# An antibody against the helices of chitobiose EIIA

The binder, an antibody Fv, covers a helical surface of the *Escherichia coli* PTS system N,N'-diacetylchitobiose-specific EIIA component, where methionines and other nonpolar side chains lie among glutamines and glutamates.

Target sequence: MMDLDNIPDTQTEAEELEEVVMGLIINSGQARSLAYAALKQAKQGDFAAAKAMMDQSRMALNEAHLVQTKLIEGDAGEGKMKVSLVLVHAQDHLMTSMLARELITELIELHEKLKA

Starting antibody: VH: QVQLVQSGAEVKKPGASVKVSCKAFGYIFTDYLIHWVRQAPGQGLEWVGWINPLFGFKRYAQKFQGRVTMTRDTSISTAYMELSRLRSDDTAVYYCARGDDDAAAGLASWGQGTMVTVSS VL: DIQMTQSPSSVSASVGDRVTIACQASQYISFYLNWYQQRPGKAPQLLIYAASIRASGVPSRFSGSGSGTDFTLTINSLQPEDFATYYCQQEKSLRPTFGGGTKLEIK

The two are predicted to dock like this:
Amino acid sequence: MMDLDNIPDTQTEAEELEEVVMGLIINSGQARSLAYAALKQAKQGDFAAAKAMMDQSRMALNEAHLVQTKLIEGDAGEGKMKVSLVLVHAQDHLMTSMLARELITELIELHEKLKA
Amino acid sequence: QVQLVQSGAEVKKPGASVKVSCKAFGYIFTDYLIHWVRQAPGQGLEWVGWINPLFGFKRYAQKFQGRVTMTRDTSISTAYMELSRLRSDDTAVYYCARGDDDAAAGLASWGQGTMVTVSS
Amino acid sequence: DIQMTQSPSSVSASVGDRVTIACQASQYISFYLNWYQQRPGKAPQLLIYAASIRASGVPSRFSGSGSGTDFTLTINSLQPEDFATYYCQQEKSLRPTFGGGTKLEIK
């Protein structure tokens, strides 16, 4: 995860926002894909592999969430950060990936019970 | 099914520019990054950059900064890579690529490649 | 940028052999490592992502392992179609980079 305080000096403020937004989008997408891969393993009966992939998915999502939390904390509810379509889009990726993970967790549990 | 179709081979002189196109089929073009990767004859893969087609955000490999420009036209689902001030060591096959739904990590879908030859 | 170092640069092996290919990152990349197979004259194909997860349709004789900075691709019981060049790639950073490649040749 990139720490906003340690962004390289060669970046402008606009490039810094773009990097954060794209990091959120990419990390959220990776989390979602790992969760679907985990579900595929659970459907094949390999619940140990499914659990390992869900842990990787959580790590990817946590990286995105920590960056988002720093952005919210830096704004402190004062409206200093401009709300833009790029930021809204990045938030949509994060929230939908969180939901997908929660639903996939339930689906994996269901498949495990069906095998029991 | 995801398909990336690239423009045809190009022969250029040193100092000229080349613009390679990559037309996307079978998916929502603005939902995925397009990466550009090149391979000189007999050499390995070298990442050139990516573009986000929705917002036009891009990242280039450091060695190409100032010489490469990535753009897109969302109305025809096409990404472009333009490389300027060409040198003989820019001779390579240039690929576009994107991630797949099943494995959004990694570059699962690749164009057929565009040979760019730079010679006097 | 993160440098990726593959070893060996080439290897000769026979059908049925077990081969391992190493990839080392210049800095910590967690599990964000991919492997690609490239046959001559063809575009690369994704083989492994997230260090150890096989892409769709990839035979089980291919396995990936490692985390952090040191990663390994293993091919068990080589088949004739496995003679190709293999590349690792990190995607931890927004500037993904490839290793130099490992050419696997038939002995």

H: and L: mark the heavy and light chains, each numbered sequentially, and target residues have no prefix. All structures and binding effects here come from computation, not experiment.

## The CDR-L2 and CDR-H2 loops

What does L:Ala50→His/L:Ile53→Thr do in CDR-L2, where the alanine grazes Leu34 and Gln56 and the isoleucine rests on Met53? It is predicted to weaken binding and is dropped. Histidine packs against Leu34 and threonine still meets Met53, so the cost may lie in bringing polar groups to a nonpolar patch.

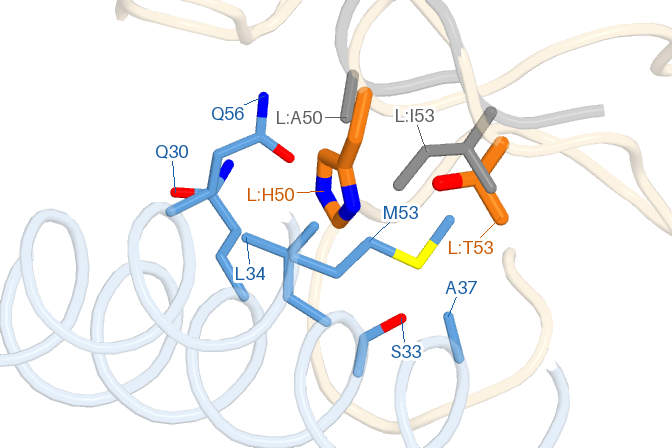
L:Ala50→His/L:Ile53→Thr near Leu34, Met53 and Gln56, with old side chains gray, new ones orange and target residues blue. The close-ups each come from a single predicted structure, whose polar contacts are dashed; the text goes by what most predictions agree on, which may be fewer bonds.

In CDR-H2, H:Asn52 touches Met22 and H:Arg59 pairs with Glu19, so what follows from H:Asn52→Val/H:Arg59→Asn? The mutant is predicted to be neutral, and the start remains the running best. Valine keeps Met22, the salt bridge disappears and the antibody shifts. New light-chain hydrogen bonds to Gln56 may compensate.

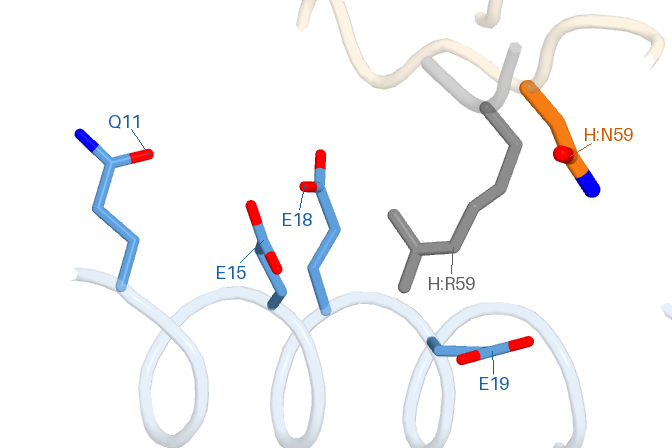
H:Arg59→Asn beside Glu15, Glu18 and Glu19.

## CDR-H3 and its heavy-chain neighbors

How does H:Phe55→Ile/H:Ala105→Gln fare, given that the CDR-H2 ring covers Val86 and His89 while the CDR-H3 alanine skims Gln30 and Ser33? Predicted binding is about the same, and neither replacement is kept. Isoleucine loses His89, perhaps offset by glutamine, which lies against Gln30 and Leu34 and hydrogen-bonds to the Gln30 backbone.

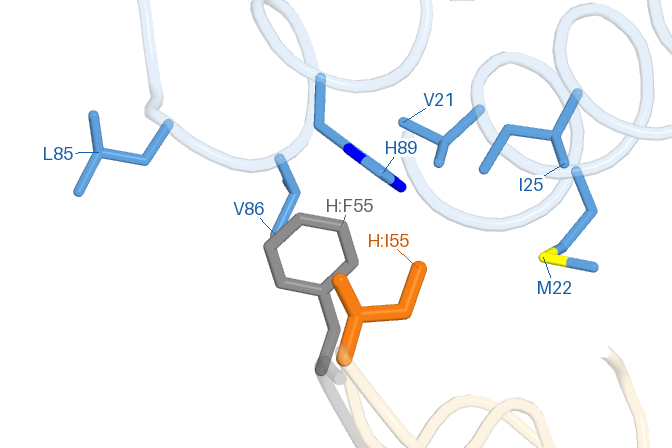
H:Phe55→Ile beside Val86 and His89.

What about H:Ala103→Gly/H:Ala105→Leu, where both alanines brush Ser33 and the second also Gln30? This mutant is predicted to bind better and becomes the running best. Leucine settles on Gln30 and Leu34, glycine skims Ile26, Gly29 and Gln30, and the L:Ala50 backbone bonds to Gln56. Nonpolar burial by leucine is a plausible reason, though neither replacement is tested alone.

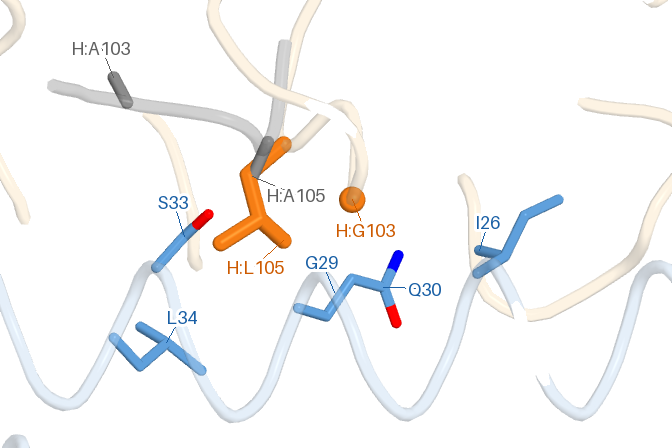
H:Ala103→Gly/H:Ala105→Leu along Ile26, Gln30, Ser33 and Leu34.

With H:Phe57 spanning Glu18, Val21, Met22 and Val86, and H:Asp101 hydrogen-bonded to Ser33, what comes of H:Phe57→Ile/H:Asp101→Lys? The pair is predicted to be neutral and is set aside. Isoleucine gives up Val21, lysine makes only glancing contact, and salt bridges to Glu18 and Glu63 vanish. H:Asp100 takes over the Ser33 bond, possibly softening these losses.

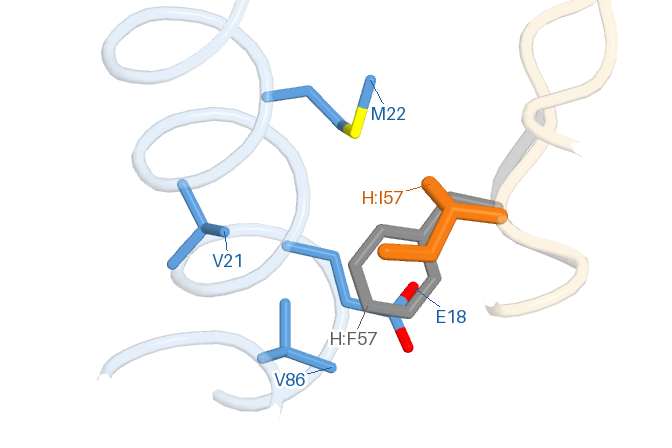
H:Phe57→Ile among Glu18, Val21, Met22 and Val86.

What happens with H:Leu54→Ser/H:Asp102→Met, when the leucine leans on His89 and the aspartate pairs with Arg32 and touches His93? The change is predicted to be harmless, and the running best stands. Serine has no lasting contact, while methionine finds Ile25. H:Asp101 now pairs with Arg32, suggesting that neighboring aspartates can cover for each other.

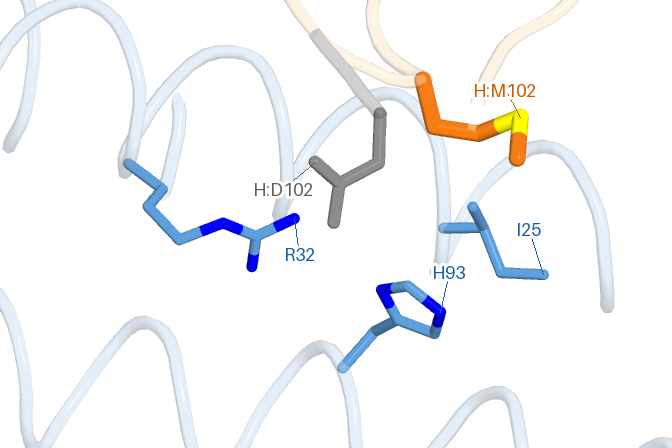
H:Asp102→Met with Ile25, Arg32 and His93.

Does H:Leu33→Ile matter at this CDR-H1 contact with Met22? It is predicted to leave binding much as it was and is not adopted. Isoleucine holds Met22 and adds Ile26, while L:Lys92 loses its Glu63 salt bridge. Either aliphatic shape seems to fit.

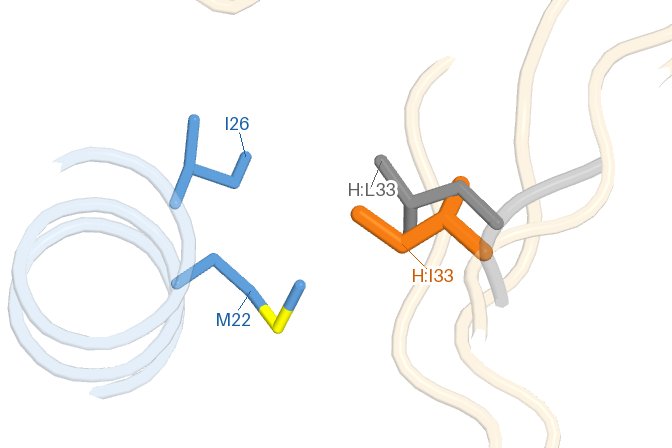
H:Leu33→Ile next to Met22 and Ile26.

What does H:Asn52→Met/H:Gly103→Asn change, where asparagine meets Met22 and glycine lightly brushes Ile26, Gly29 and Gln30? The predicted effect is neutral, so the running best stays. Methionine reaches both Met22 and Ile25, and the new asparagine just grazes Ser33. The contacts do not explain why the extra packing brings no gain.

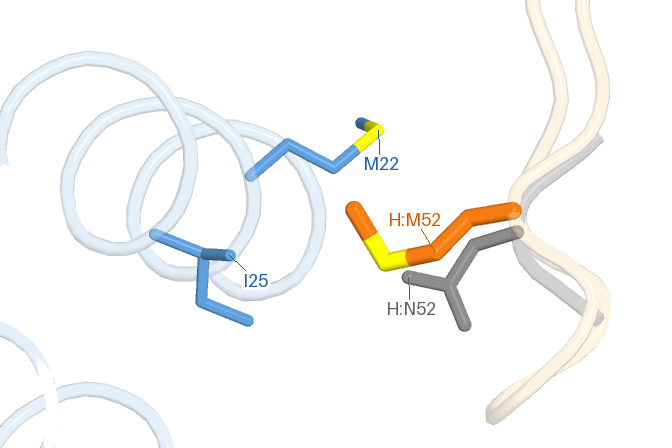
H:Asn52→Met next to Met22 and Ile25.

## The light-chain side and its heavy-chain partners

In CDR-L1, L:Tyr32 lies on Gln30, while H:Phe57 still covers the patch around Met22, so how does H:Phe57→Ile/L:Tyr32→Lys do? It is predicted to bind about equally well and is not retained. Lysine hydrogen-bonds to Asn27 and Gln30 and pairs with Glu63, but isoleucine loses Val21 and Val86. The effects may cancel.

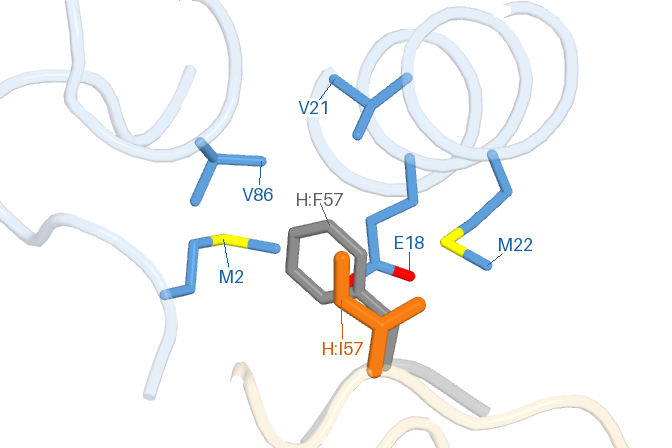
H:Phe57→Ile facing Glu18, Val21, Met22 and Val86.

And H:Asn52→Phe/L:Tyr32→Lys, which replaces the asparagine on Met22 and the tyrosine on Gln30? This combination is predicted to be slightly beneficial and is carried forward. Phenylalanine covers Met22 and Ile25, and lysine again engages Asn27, Gln30 and Glu63. Each appears to match its surroundings, one nonpolar and one polar, but their shares cannot be separated.

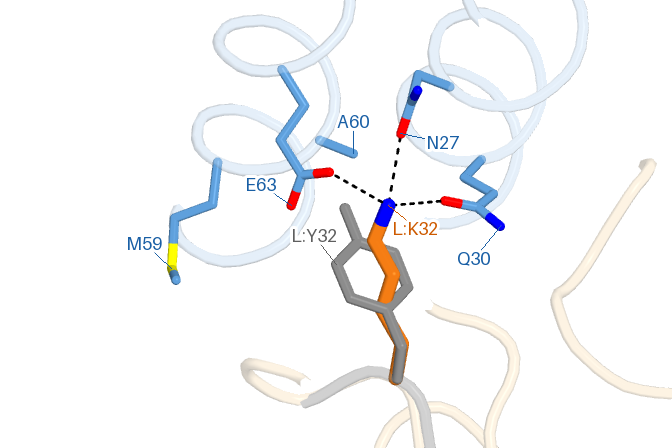
L:Tyr32→Lys among Asn27, Gln30 and Glu63.

What results from H:Ala104→Gln/L:Phe31→Lys, where the alanine has no stable partner and the CDR-L1 ring sits on Leu34, Gln56 and Met59? The mutant is predicted to bind worse and is discarded. Glutamine only skims Gly29 and Ser33, and lysine scarcely reaches Gln56. Losing the ring's packing is the likelier cause, although both changed together.

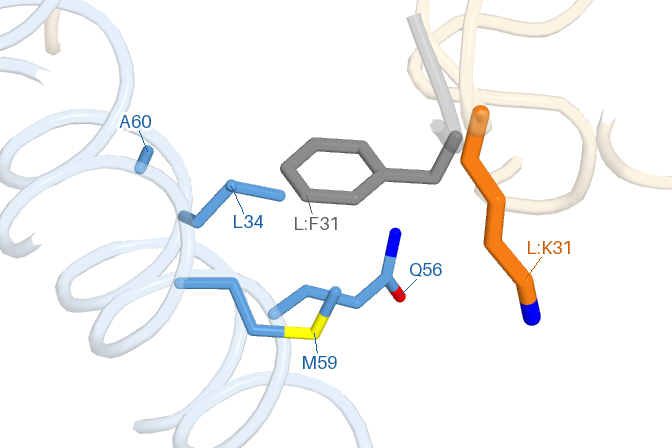
L:Phe31→Lys near Leu34, Gln56 and Met59.

How does L:Ile53→Trp affect CDR-L2, where isoleucine contacts Met53? It is predicted to strengthen binding and joins the running best. Tryptophan spreads over Ala49, Ala52, Met53 and Gln56 and hydrogen-bonds to Gln56. The gain belongs to this single replacement, probably because the small alanines leave room for a broad ring against the helix.

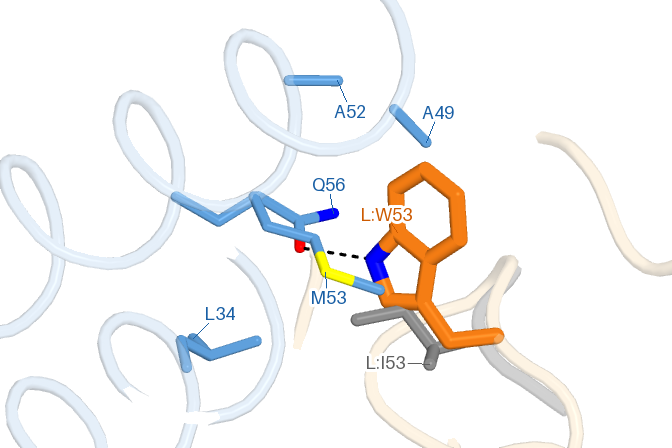
L:Ile53→Trp with Ala49, Ala52, Met53 and Gln56.

Framework residue L:Tyr49 grazes Leu34, Ala37 and Met53, and L:Arg95 in CDR-L3 has no regular contact, so what does L:Tyr49→Phe/L:Arg95→Lys do? It is predicted to be neutral and is left out. Phenylalanine remains marginal, while lysine pairs with Asp9. That partner lies near the target's N-terminus, which may be too mobile to offer much.

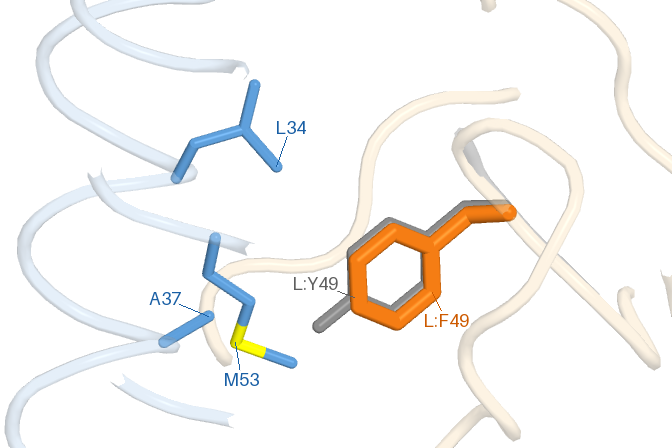
L:Tyr49→Phe near Leu34, Ala37 and Met53.

What if L:Phe31→Trp changes the ring on Leu34, Gln56 and Met59? The replacement is predicted to be harmless, but without a gain phenylalanine stays. Tryptophan retains those partners and adds Ala60 as the antibody repositions, losing heavy-chain contacts with Ile26 and Val21. The site seems to accept either aromatic.

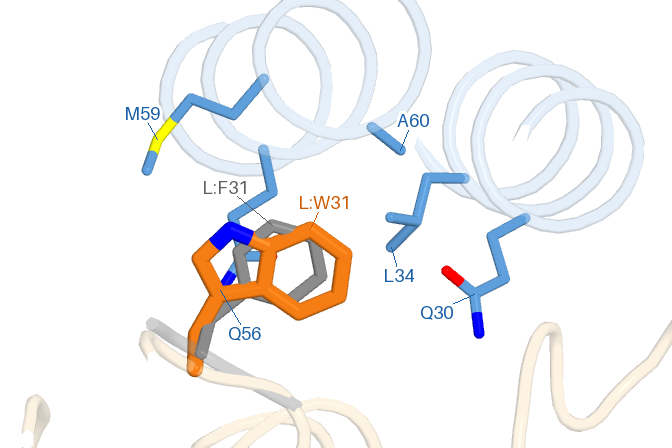
L:Phe31→Trp beside Leu34, Gln56, Met59 and Ala60.

## Around Met22 and the nearby glutamates

How does H:Phe57→Ile/H:Asp102→Thr fare, with the ring on Glu18, Val21, Met22 and Val86, and the aspartate now just brushing Gly29 and Arg32? Predicted binding hardly moves, and the running best is unchanged. Isoleucine keeps only Glu18 and Met22, a loss that threonine's hydrogen bonds to Ser33 may balance.

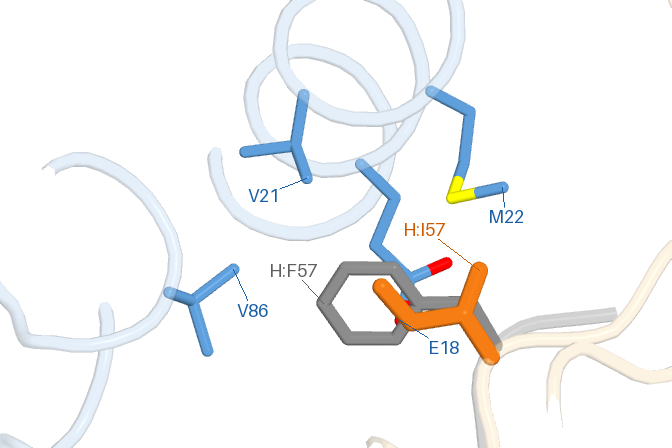
H:Phe57→Ile with Glu18, Val21, Met22 and Val86.

What comes of H:Phe52→Met/L:Arg95→Glu, where the ring covers Met22 and Ile25 and the arginine lacks a steady partner? The mutant is predicted to be neutral and is passed over. Methionine holds Met22 alone, suggesting that the Ile25 contact is worth little. Glutamate stays unengaged, which probably explains why the charge reversal is tolerated.

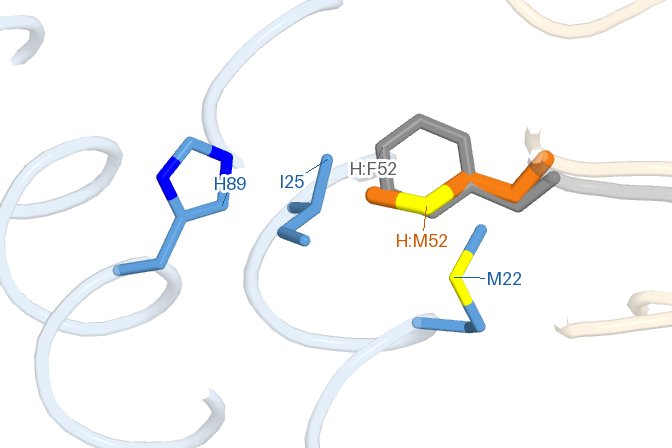
H:Phe52→Met near Met22, Ile25 and His89.

With H:Arg59 now bonded to Glu18 and the Glu15 backbone, and H:Gly103 grazing Ser33, what does H:Arg59→Asn/H:Gly103→Leu do? It is predicted to bind about as well and is not kept. Asparagine only brushes Glu19, and leucine Ser33 and Ala37. The arginine's bonds may count for little because water competes for them.

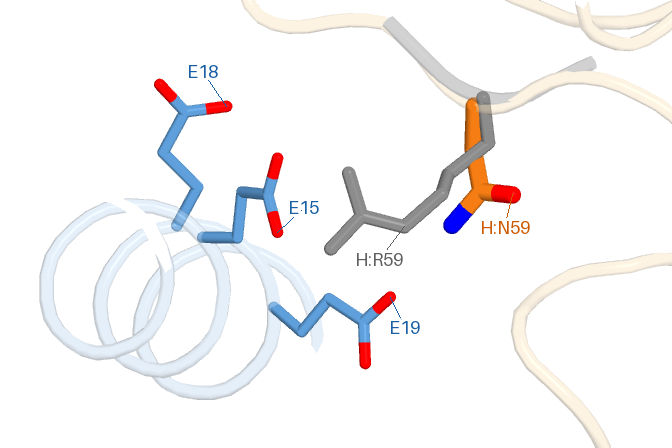
H:Arg59→Asn facing Glu15, Glu18 and Glu19.

## The whole interface

The overall best design carries H:Asn52→Phe/H:Ala103→Gly/H:Ala105→Leu/L:Tyr32→Lys/L:Ile53→Trp. It is predicted to bind far better than the start, and its interface is modelled with confidence.

Final antibody: VH: QVQLVQSGAEVKKPGASVKVSCKAFGYIFTDYLIHWVRQAPGQGLEWVGWIFPLFGFKRYAQKFQGRVTMTRDTSISTAYMELSRLRSDDTAVYYCARGDDDGALGLASWGQGTMVTVSS VL: DIQMTQSPSSVSASVGDRVTIACQASQYISFKLNWYQQRPGKAPQLLIYAASWRASGVPSRFSGSGSGTDFTLTINSLQPEDFATYYCQQEKSLRPTFGGGTKLEIK

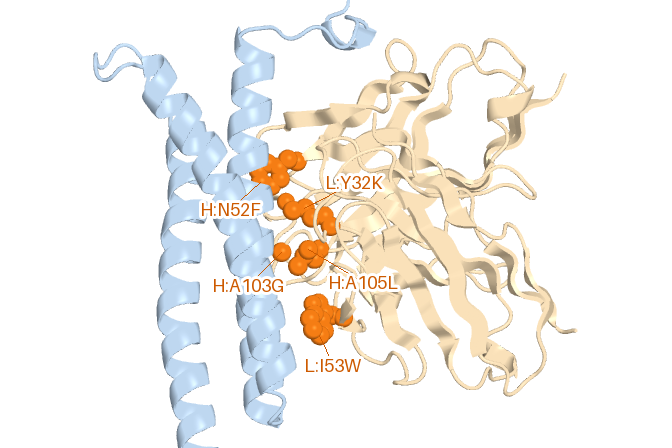
The final complex, with the target pale blue, the binder pale orange and side chains that differ from the start as orange spheres.

The predictions favor broad nonpolar coverage around Leu34, Met53 and Gln56. The clearest case is tryptophan at L:53, supported by an aromatic ring at L:31 and by leucine at H:105 together with glycine at H:103. Lysine at L:32 suits the polar cluster of Asn27, Gln30 and Glu63, though a slight predicted gain appears only alongside H:Phe52.

Around Met22, Val86 and His89, the interface rests on H:Leu33, H:Trp50, H:Phe52, H:Phe55 and H:Phe57, and the nonpolar alternatives tried there are tolerated. The salt bridges of H:Arg59 and the aspartates at H:101 and H:102 appear replaceable. What the predictions discourage, on the evidence of paired replacements, is putting polar side chains at L:50 and L:53 or trading the ring at L:31 for a charge.